# A minibinder on a bacterial peptidase U32 domain protein

The starting design is a 73-residue minibinder that lays a face built from four strands against its target, a bacterial peptidase family U32 C-terminal domain-containing protein. All structures and binding effects described here are computed, and none is measured.

Target sequence: MIMADKKVGKVSHYYNHLGVAIIEVKSPFSVGDTLKFVKHGTGEELFQQAISSIQEEHKQLEKAAKGQSVGVKVDKIVHEGVEVYKI

Starting binder: GIEVLDVAPRPGHIYFIELKNKKTEHIFGVQLKQTKEGIEVKPTFRSPGVTPAEAAEFIKRGKELVKEVEAQQ

The predicted pose of the binder on its target:
Amino acid sequence: MIMADKKVGKVSHYYNHLGVAIIEVKSPFSVGDTLKFVKHGTGEELFQQAISSIQEEHKQLEKAAKGQSVGVKVDKIVHEGVEVYKI
Amino acid sequence: GIEVLDVAPRPGHIYFIELKNKKTEHIFGVQLKQTKEGIEVKPTFRSPGVTPAEAAEFIKRGKELVKEVEAQQ
């Protein structure tokens, strides 16, 4: 059995005009990682994306840490509640 | 001027606000929370090129909006 992908957080808000998802971080991830976005409740994979930008408090970060709320640039709309995994 | 593009209220007097500066076309995302001591500014997110002075203008407009919304509650 292959190990399951690690949950790194959940989307708490999406800034539609910026194209930025706010992720409440539960496990670390970094610029360059590929994240998998999963529909809340069903486990349906919505999409995967390599992450090119992480922001916190208007600062660009290389890495997101547990307990942070970070903004991540995403190519598709994500709703509040979408679960996020690192692959 | 600063235009409000979207506002998303949340439990706990928290507001996610997306704003646009019509002159620069810059877009700014801010989280604000009304507390007993005033309006607390949380993480901001911005398009490239927003200066600290422009960020302050965005935040000021966001606070005005929160004040108006809270007064109507």
């Amino acid at each position: 059995m292959i190990m399951a992908d690690k949950k790194v957080g959940k989307v708490s808000h999406y800034y539609n005009h910026l194209g930025v998802a706010i992720i409440e971080v539960k496990s670390p991830f970094s610029v360059g990682d590929t994240l998998k976005f999963v529909k809340h409740g069903t486990g349906e994979e919505l999409f995967q994306q390599a992450i090119s930008s992480i922001q916190e408090e208007h600062k660009q970060l290389e890495k997101a840490a547990k307990g942070q709320s970070v903004g991540v640039k995403v190519d598709k709309i994500v709703h509040e509640g979408v679960e996020v995994y690192k692959i | 001027g600063i235009e409000v593009l979207d506002v998303a209220p949340r439990p706990g007097h928290i507001y996610f606000i997306e704003l646009k500066n019509k002159k620069t076309e810059h877009i700014f995302g801010v989280q604000l929370k009304q507390t007993k001591e005033g309006i607390e500014v949380k993480p901001t997110f911005r398009s490239p090129g927003v200066t600290p002075a422009e960020a302050a203008e965005f935040i000021k407009r966001g606070k005005e909006l929160v004040k108006e919304v809270e007064a109507q509650q």

The binder's Glu18 hydrogen-bonds to the target loop from Asn16 to Leu18, with binder Leu5 and Ile27 packed alongside. Binder Phe16 rests on target His13 and Tyr15, the backbone of binder Val30 bonds to Tyr15, and binder Arg10 reaches target His13 and Glu80. On the binder's fourth strand, Pro43, Phe45 and Arg46 meet a target surface that includes Ile22, Gln55, Glu57 and His58.

Every substitution is in the binder, and each mutant is compared with the incumbent, the best design so far.

## Around the target's His13 and His17

Does E18I, on the second strand, favour or disfavour binding? It is predicted to disfavour it strongly. The binder's Glu18 packs on target Tyr15 and His17 and hydrogen-bonds to His17 and to the backbone of Asn16, His17 and Leu18. Isoleucine's side chain can make no such bonds, which probably explains why the mutant has no reliable placement.

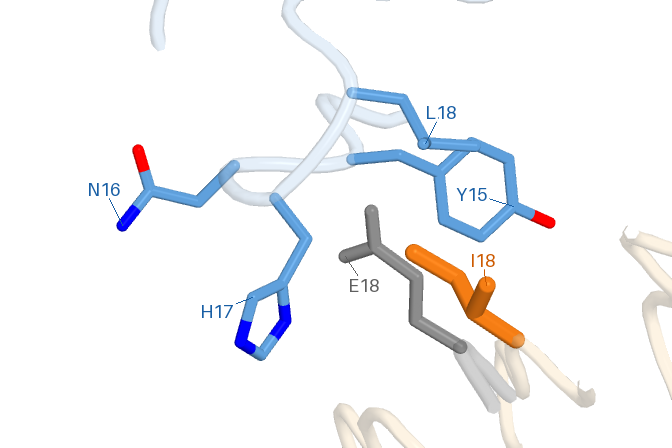
E18I beside target Tyr15, Asn16, His17 and Leu18, with the old side chain gray, the new one orange and target residues blue. The close-ups each come from a single predicted structure, whose polar contacts are dashed; the discussion ignores those that don't recur across predictions.

Compared with the incumbent, does E18K improve binding? No, predicted binding declines sharply, and the complex cannot be modelled with confidence. Lysine is long and polar, but it donates hydrogen bonds where glutamate accepts them. The target loop seems to need an acceptor for its backbone NH groups.

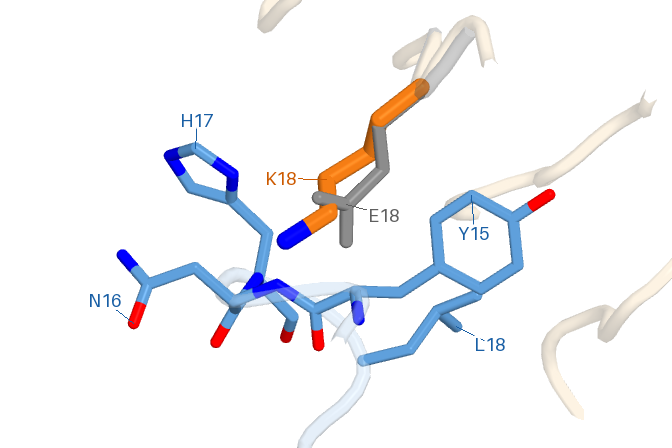
E18K, laid onto the earlier design's pose, with target Tyr15, Asn16, His17 and Leu18.

Could L5I with R10F, both on the first strand, boost affinity? No, the pair is expected to reduce it greatly. In the incumbent, Leu5 packs on target His17, while Arg10 bonds to target His13 and forms a salt bridge with Glu80. The mutant's position is uncertain. An aromatic ring may suit that polar patch poorly, or isoleucine's branching may spoil the packing, but the effects cannot be separated.

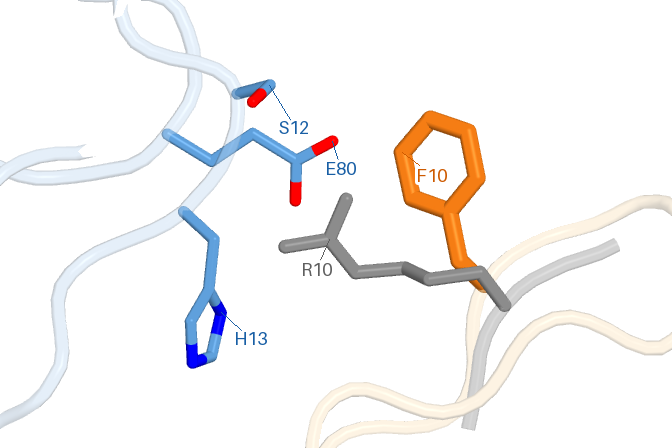
R10F near target Ser12, His13 and Glu80.

Does E18I combined with P43K help or hurt? It hurts badly in the prediction, leaving no dependable binding geometry. A lysine replacing Pro43, which packs on target Glu57, could in principle pair with that acid. It does not rescue the loss of the binder's Glu18, and since E18I is already so costly alone, little can be learned about P43K.

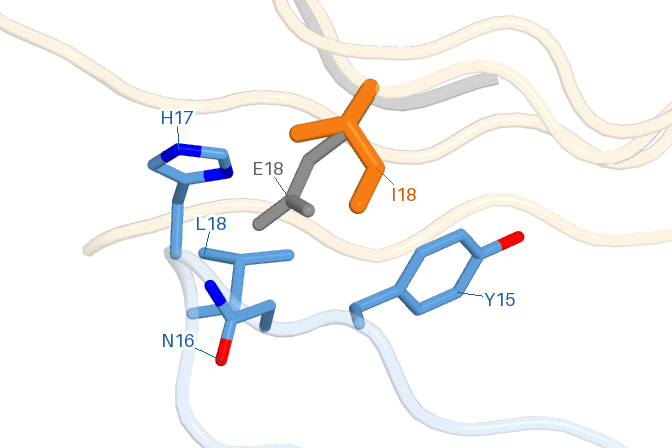
E18I, laid onto the earlier design's pose, against target Tyr15, Asn16, His17 and Leu18.

## Across the binder's sheet

How do R46P and S47D alter the interaction? They leave its predicted strength about the same. The binder's Arg46 packs on target His58 and bonds through its backbone to Gln55, whereas proline only grazes Gln55, Glu57 and His58. At binder loop position 47, serine and aspartate alike just brush target Leu18. Arg46's contacts appear dispensable here, though the aspartate could mask a cost. The incumbent stays.

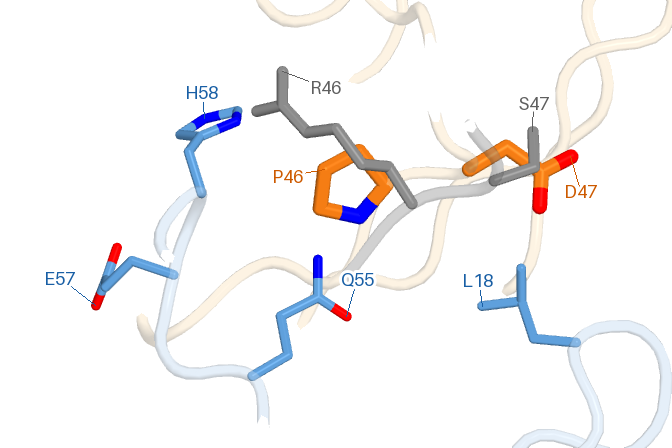
R46P and S47D with target Leu18, Gln55, Glu57 and His58.

Is R10A favourable or unfavourable for binding? It is neither, with a computed result close to the incumbent's, and it is not kept. Alanine is too short to maintain arginine's bond to target His13 or its salt bridge with Glu80. Those links apparently add little on balance, so their loss alone is unlikely to explain the result for L5I with R10F.

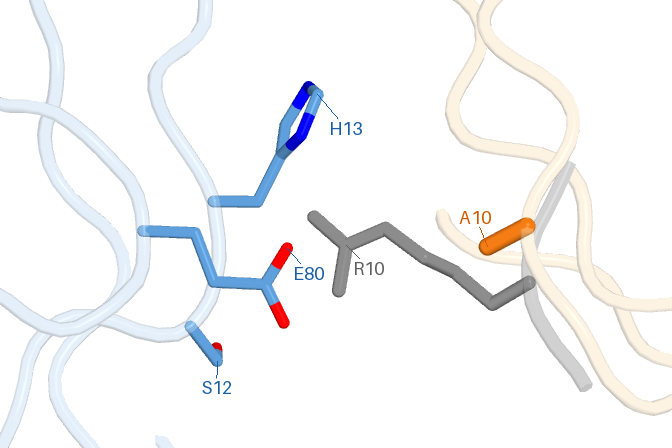
R10A near target Ser12, His13 and Glu80.

Does the mutant carrying T44L and R46Q bind better than the incumbent? No, modelled binding declines, and its placement is doubtful. The binder's Thr44 only skims target Gln55, Glu57 and His58, so leucine brings a larger, greasy group into polar surroundings. That is a plausible cause, given that Arg46 has already been replaced without clear harm, but neither substitution is isolated.

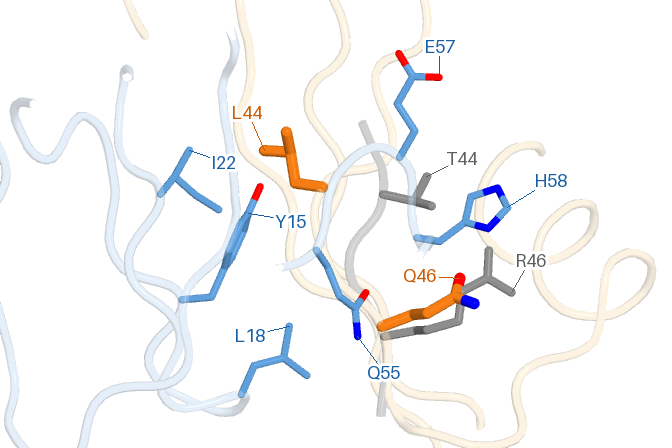
T44L and R46Q among target Tyr15, Leu18, Ile22, Gln55, Glu57 and His58.

Might E18P with R46L raise affinity? No, predicted affinity falls steeply, and no trustworthy complex emerges. Proline lacks the carboxylate that holds the target's Asn16 to Leu18 loop, and it also tends to disrupt strands. Earlier results make it the likelier culprit, although leucine in place of the arginine on target His58 may contribute.

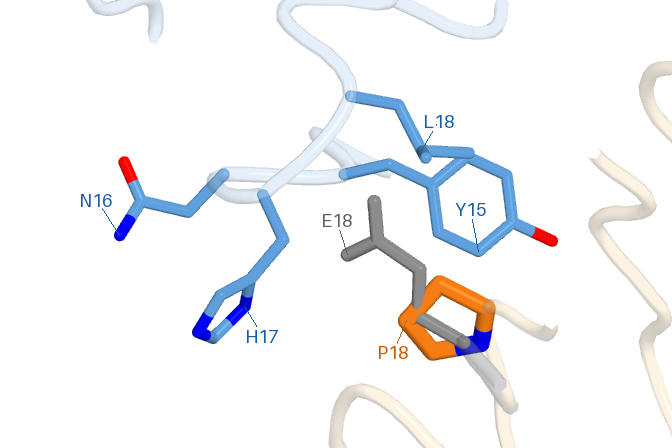
E18P beside target Tyr15, Asn16, His17 and Leu18.

Is F16I, on the second strand, a help or a hindrance? It is a predicted hindrance, and the mutant's orientation is unresolved. The binder's Phe16 packs on the rings of target His13 and Tyr15. Isoleucine is also hydrophobic but is shorter and branched, which suggests that a broad, flat side chain matters here.

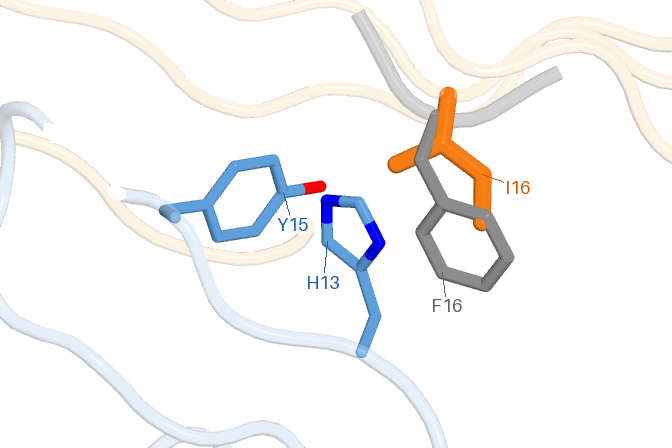
F16I next to target His13 and Tyr15.

What do T44N and F45Y do to the interaction? They greatly enhance it in the model, and this mutant becomes the incumbent. The binder's Phe45 packs on target Tyr15, Ile22, Gln55, Val70 and Gly71. Tyr45 keeps Gln55 and Gly71, trades the others for Leu18 and Val20, and hydrogen-bonds to Ser53. Where threonine hardly engages, Asn44 bonds to target Tyr15 and packs on Tyr15 and Ile22.

Contacts with target His58 shift too: binder Phe28 and Pro43 now pack on it, and Arg46 exchanges its packing for a bond to the His58 backbone. Asparagine seems to cover the surface the ring vacates while both new side chains find polar partners, so the credit belongs to the pair.

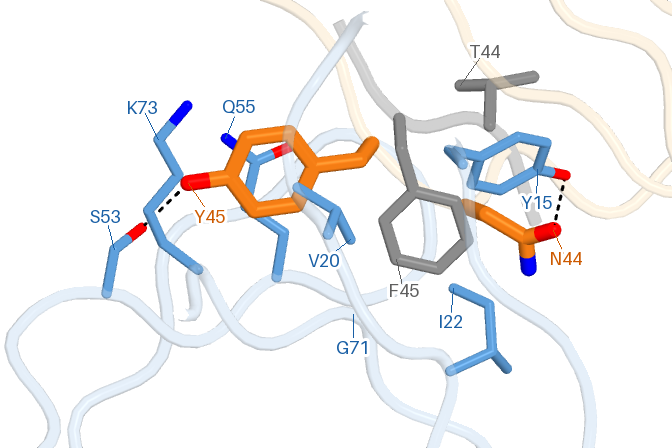
F45Y and T44N with target Tyr15, Val20, Ile22, Ser53, Gln55, Gly71 and Lys73.

## The target's Glu80, His17 and Glu57

Does R10K work for or against binding? It works for it, by prediction, and is carried into the new incumbent. Lysine keeps the salt bridge with target Glu80 and drops the bond to His13, while binder Arg46 regains its packing on target His58. The contacts do not clearly explain the gain, especially as alanine at this position made little difference in the starting design.

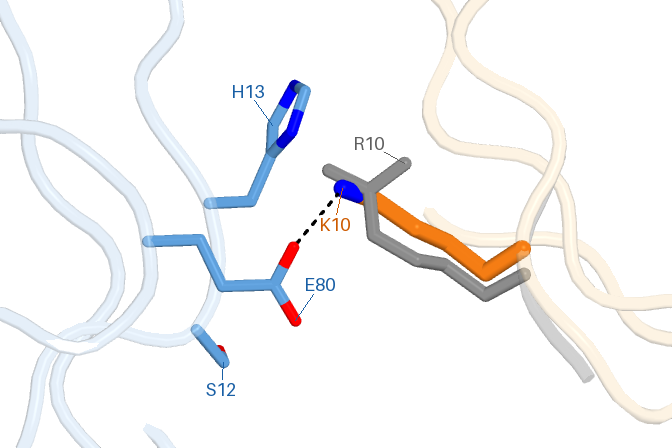
R10K near target Ser12, His13 and Glu80.

Set against the incumbent, does E18Q with A55L improve binding? No, computed binding drops sharply, and no convincing arrangement is found. Glutamine matches glutamate's size but loses the charge and swaps an accepting oxygen for a donor, which may undo the grip on the target's His17 loop. However, the binder's helical Ala55 lies just within reach of target His58, and leucine could crowd that spot.

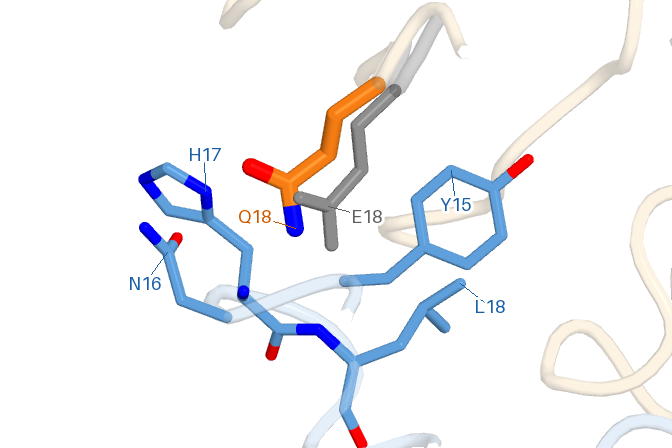
E18Q, laid onto the earlier design's pose, with target Tyr15, Asn16, His17 and Leu18.

Could K42L, on the fourth strand, strengthen binding? No, it is expected to weaken it greatly. The binder's Lys42 makes only glancing contact with target Glu57, and leucine actually packs on it, so the contacts alone do not account for the drop. One possibility is that this acid prefers a positive neighbour to a hydrocarbon one.

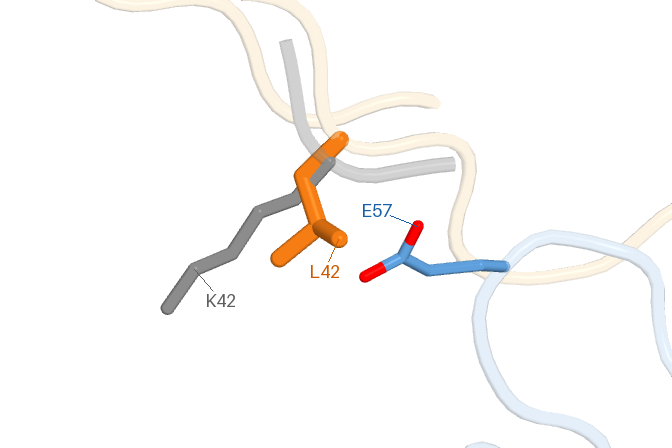
K42L beside target Glu57.

## The binder's third and fourth strands

Do F28Y and R46Q together help or hurt? They help predicted binding, and both pass into the new incumbent. Tyr28 keeps phenylalanine's packing on target His58 and adds a hydrogen bond to it. Gln46 retains the backbone bond to target Gln55 but gives up arginine's contacts with His58, on which binder Ala55 now packs. The new hydroxyl is an appealing explanation, though it is not tested alone. R46Q is evidently acceptable in this setting, unlike in its earlier pairing with T44L.

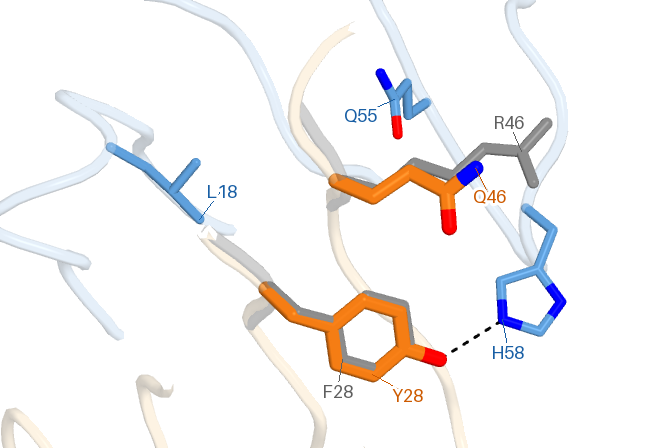
R46Q and F28Y with target Leu18, Gln55 and His58.

How does Y28N with G29V change the interaction? The modelled interaction is much diminished. Asn28 scarcely reaches target Leu18 and His58, losing tyrosine's bond and packing. Val29 makes more contact than glycine, packing on target Tyr15, Leu18 and Val20 and bonding through its backbone to His58.

Neighbouring contacts rearrange as well. Binder Leu5 and Glu18 gain packing on target Leu18, and binder Asp6 on His17. Yet binder Glu18 loses a hydrogen bond to His17, Ile27 leaves His17, and Tyr45 leaves Leu18. Valine may wedge the surfaces out of their earlier fit, but the missing ring could matter as much.

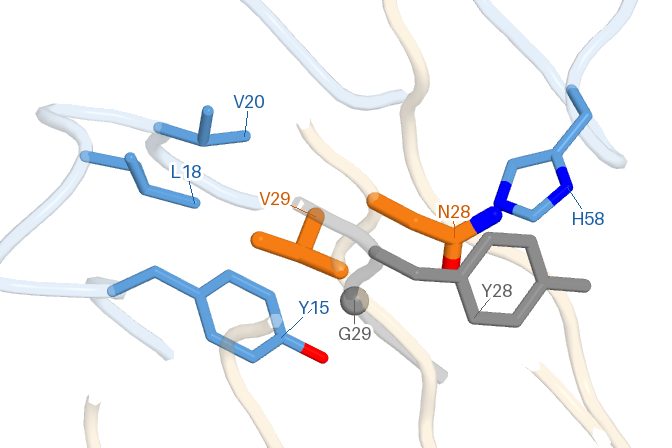
G29V and Y28N among target Tyr15, Leu18, Val20 and His58.

Do F16K and Y45H favour binding or disfavour it? They heavily disfavour predicted binding, and the mutant cannot be placed reliably. Lysine removes the ring on target His13 and Tyr15. Histidine is smaller and more polar than tyrosine, and probably cannot both cover target Leu18 and Val20 and reach Ser53. Either change could be responsible.

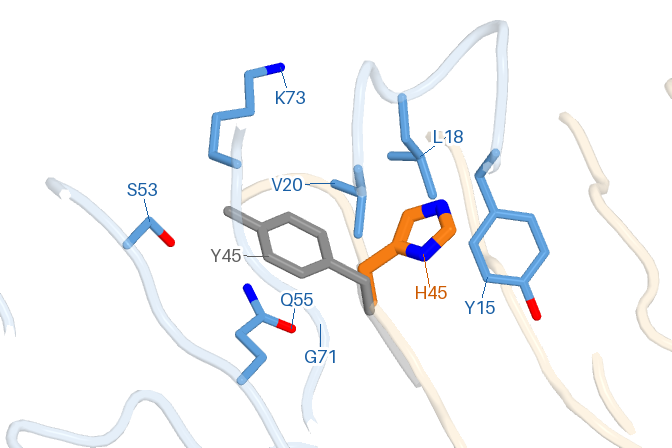
Y45H, laid onto the earlier design's pose, with target Tyr15, Leu18, Val20, Ser53, Gln55, Gly71 and Lys73.

Is binding better with Y45V than with the incumbent? No, it is predicted to be far weaker. Valine packs on target Tyr15, Leu18, Val20 and Gln55 but misses Gly71 and cannot bond to Ser53. Binder Tyr28 also loses its hold on target His58, and a backbone bond between binder Pro43 and target Glu57 disappears. The large ring seems to help seat this whole side of the interface.

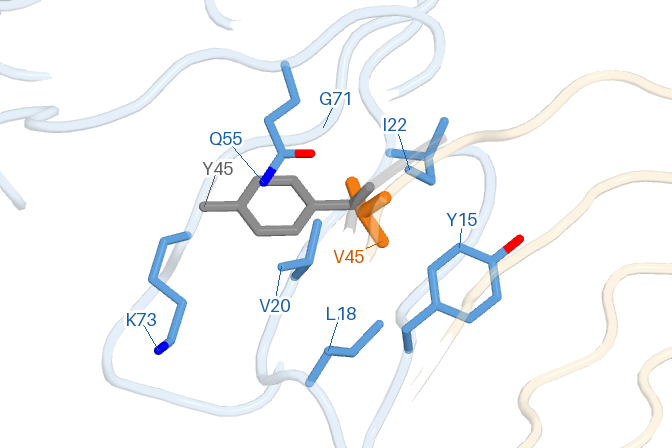
Y45V with target Tyr15, Leu18, Val20, Ile22, Gln55, Gly71 and Lys73.

## What the target asks of a binder

The best design carries R10K, F28Y, T44N, F45Y and R46Q. Its interface is modelled with confidence, and its predicted binding is far better than the starting design's.

Final binder: GIEVLDVAPKPGHIYFIELKNKKTEHIYGVQLKQTKEGIEVKPNYQSPGVTPAEAAEFIKRGKELVKEVEAQQ

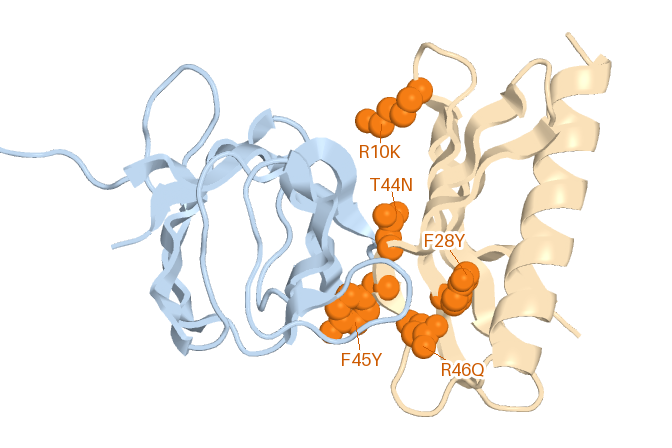
The whole final complex, with the target pale blue, the binder pale orange and side chains that differ from the start as orange spheres.

The predictions favour glutamate at binder position 18, facing the backbone of the target's Asn16 to Leu18 loop, and an aromatic ring at position 16, against target His13 and Tyr15. They also favour Asn44 and Tyr45 as a pair, combining packing with hydrogen bonds to target Tyr15 and Ser53. Tyr28 on target His58 is favoured in company with Gln46. Positions 10 and 46 appear more tolerant, with lysine preferred to arginine near target Glu80.

The predictions argue against replacing binder Glu18, putting short branched side chains in place of the rings at 16 or 45, or exchanging Lys42 for leucine beside target Glu57. Enlarging Gly29 while shrinking Tyr28 is also disfavoured. Overall, the modelled target prefers well-seated rings and matched polar partners to extra hydrophobic contact alone.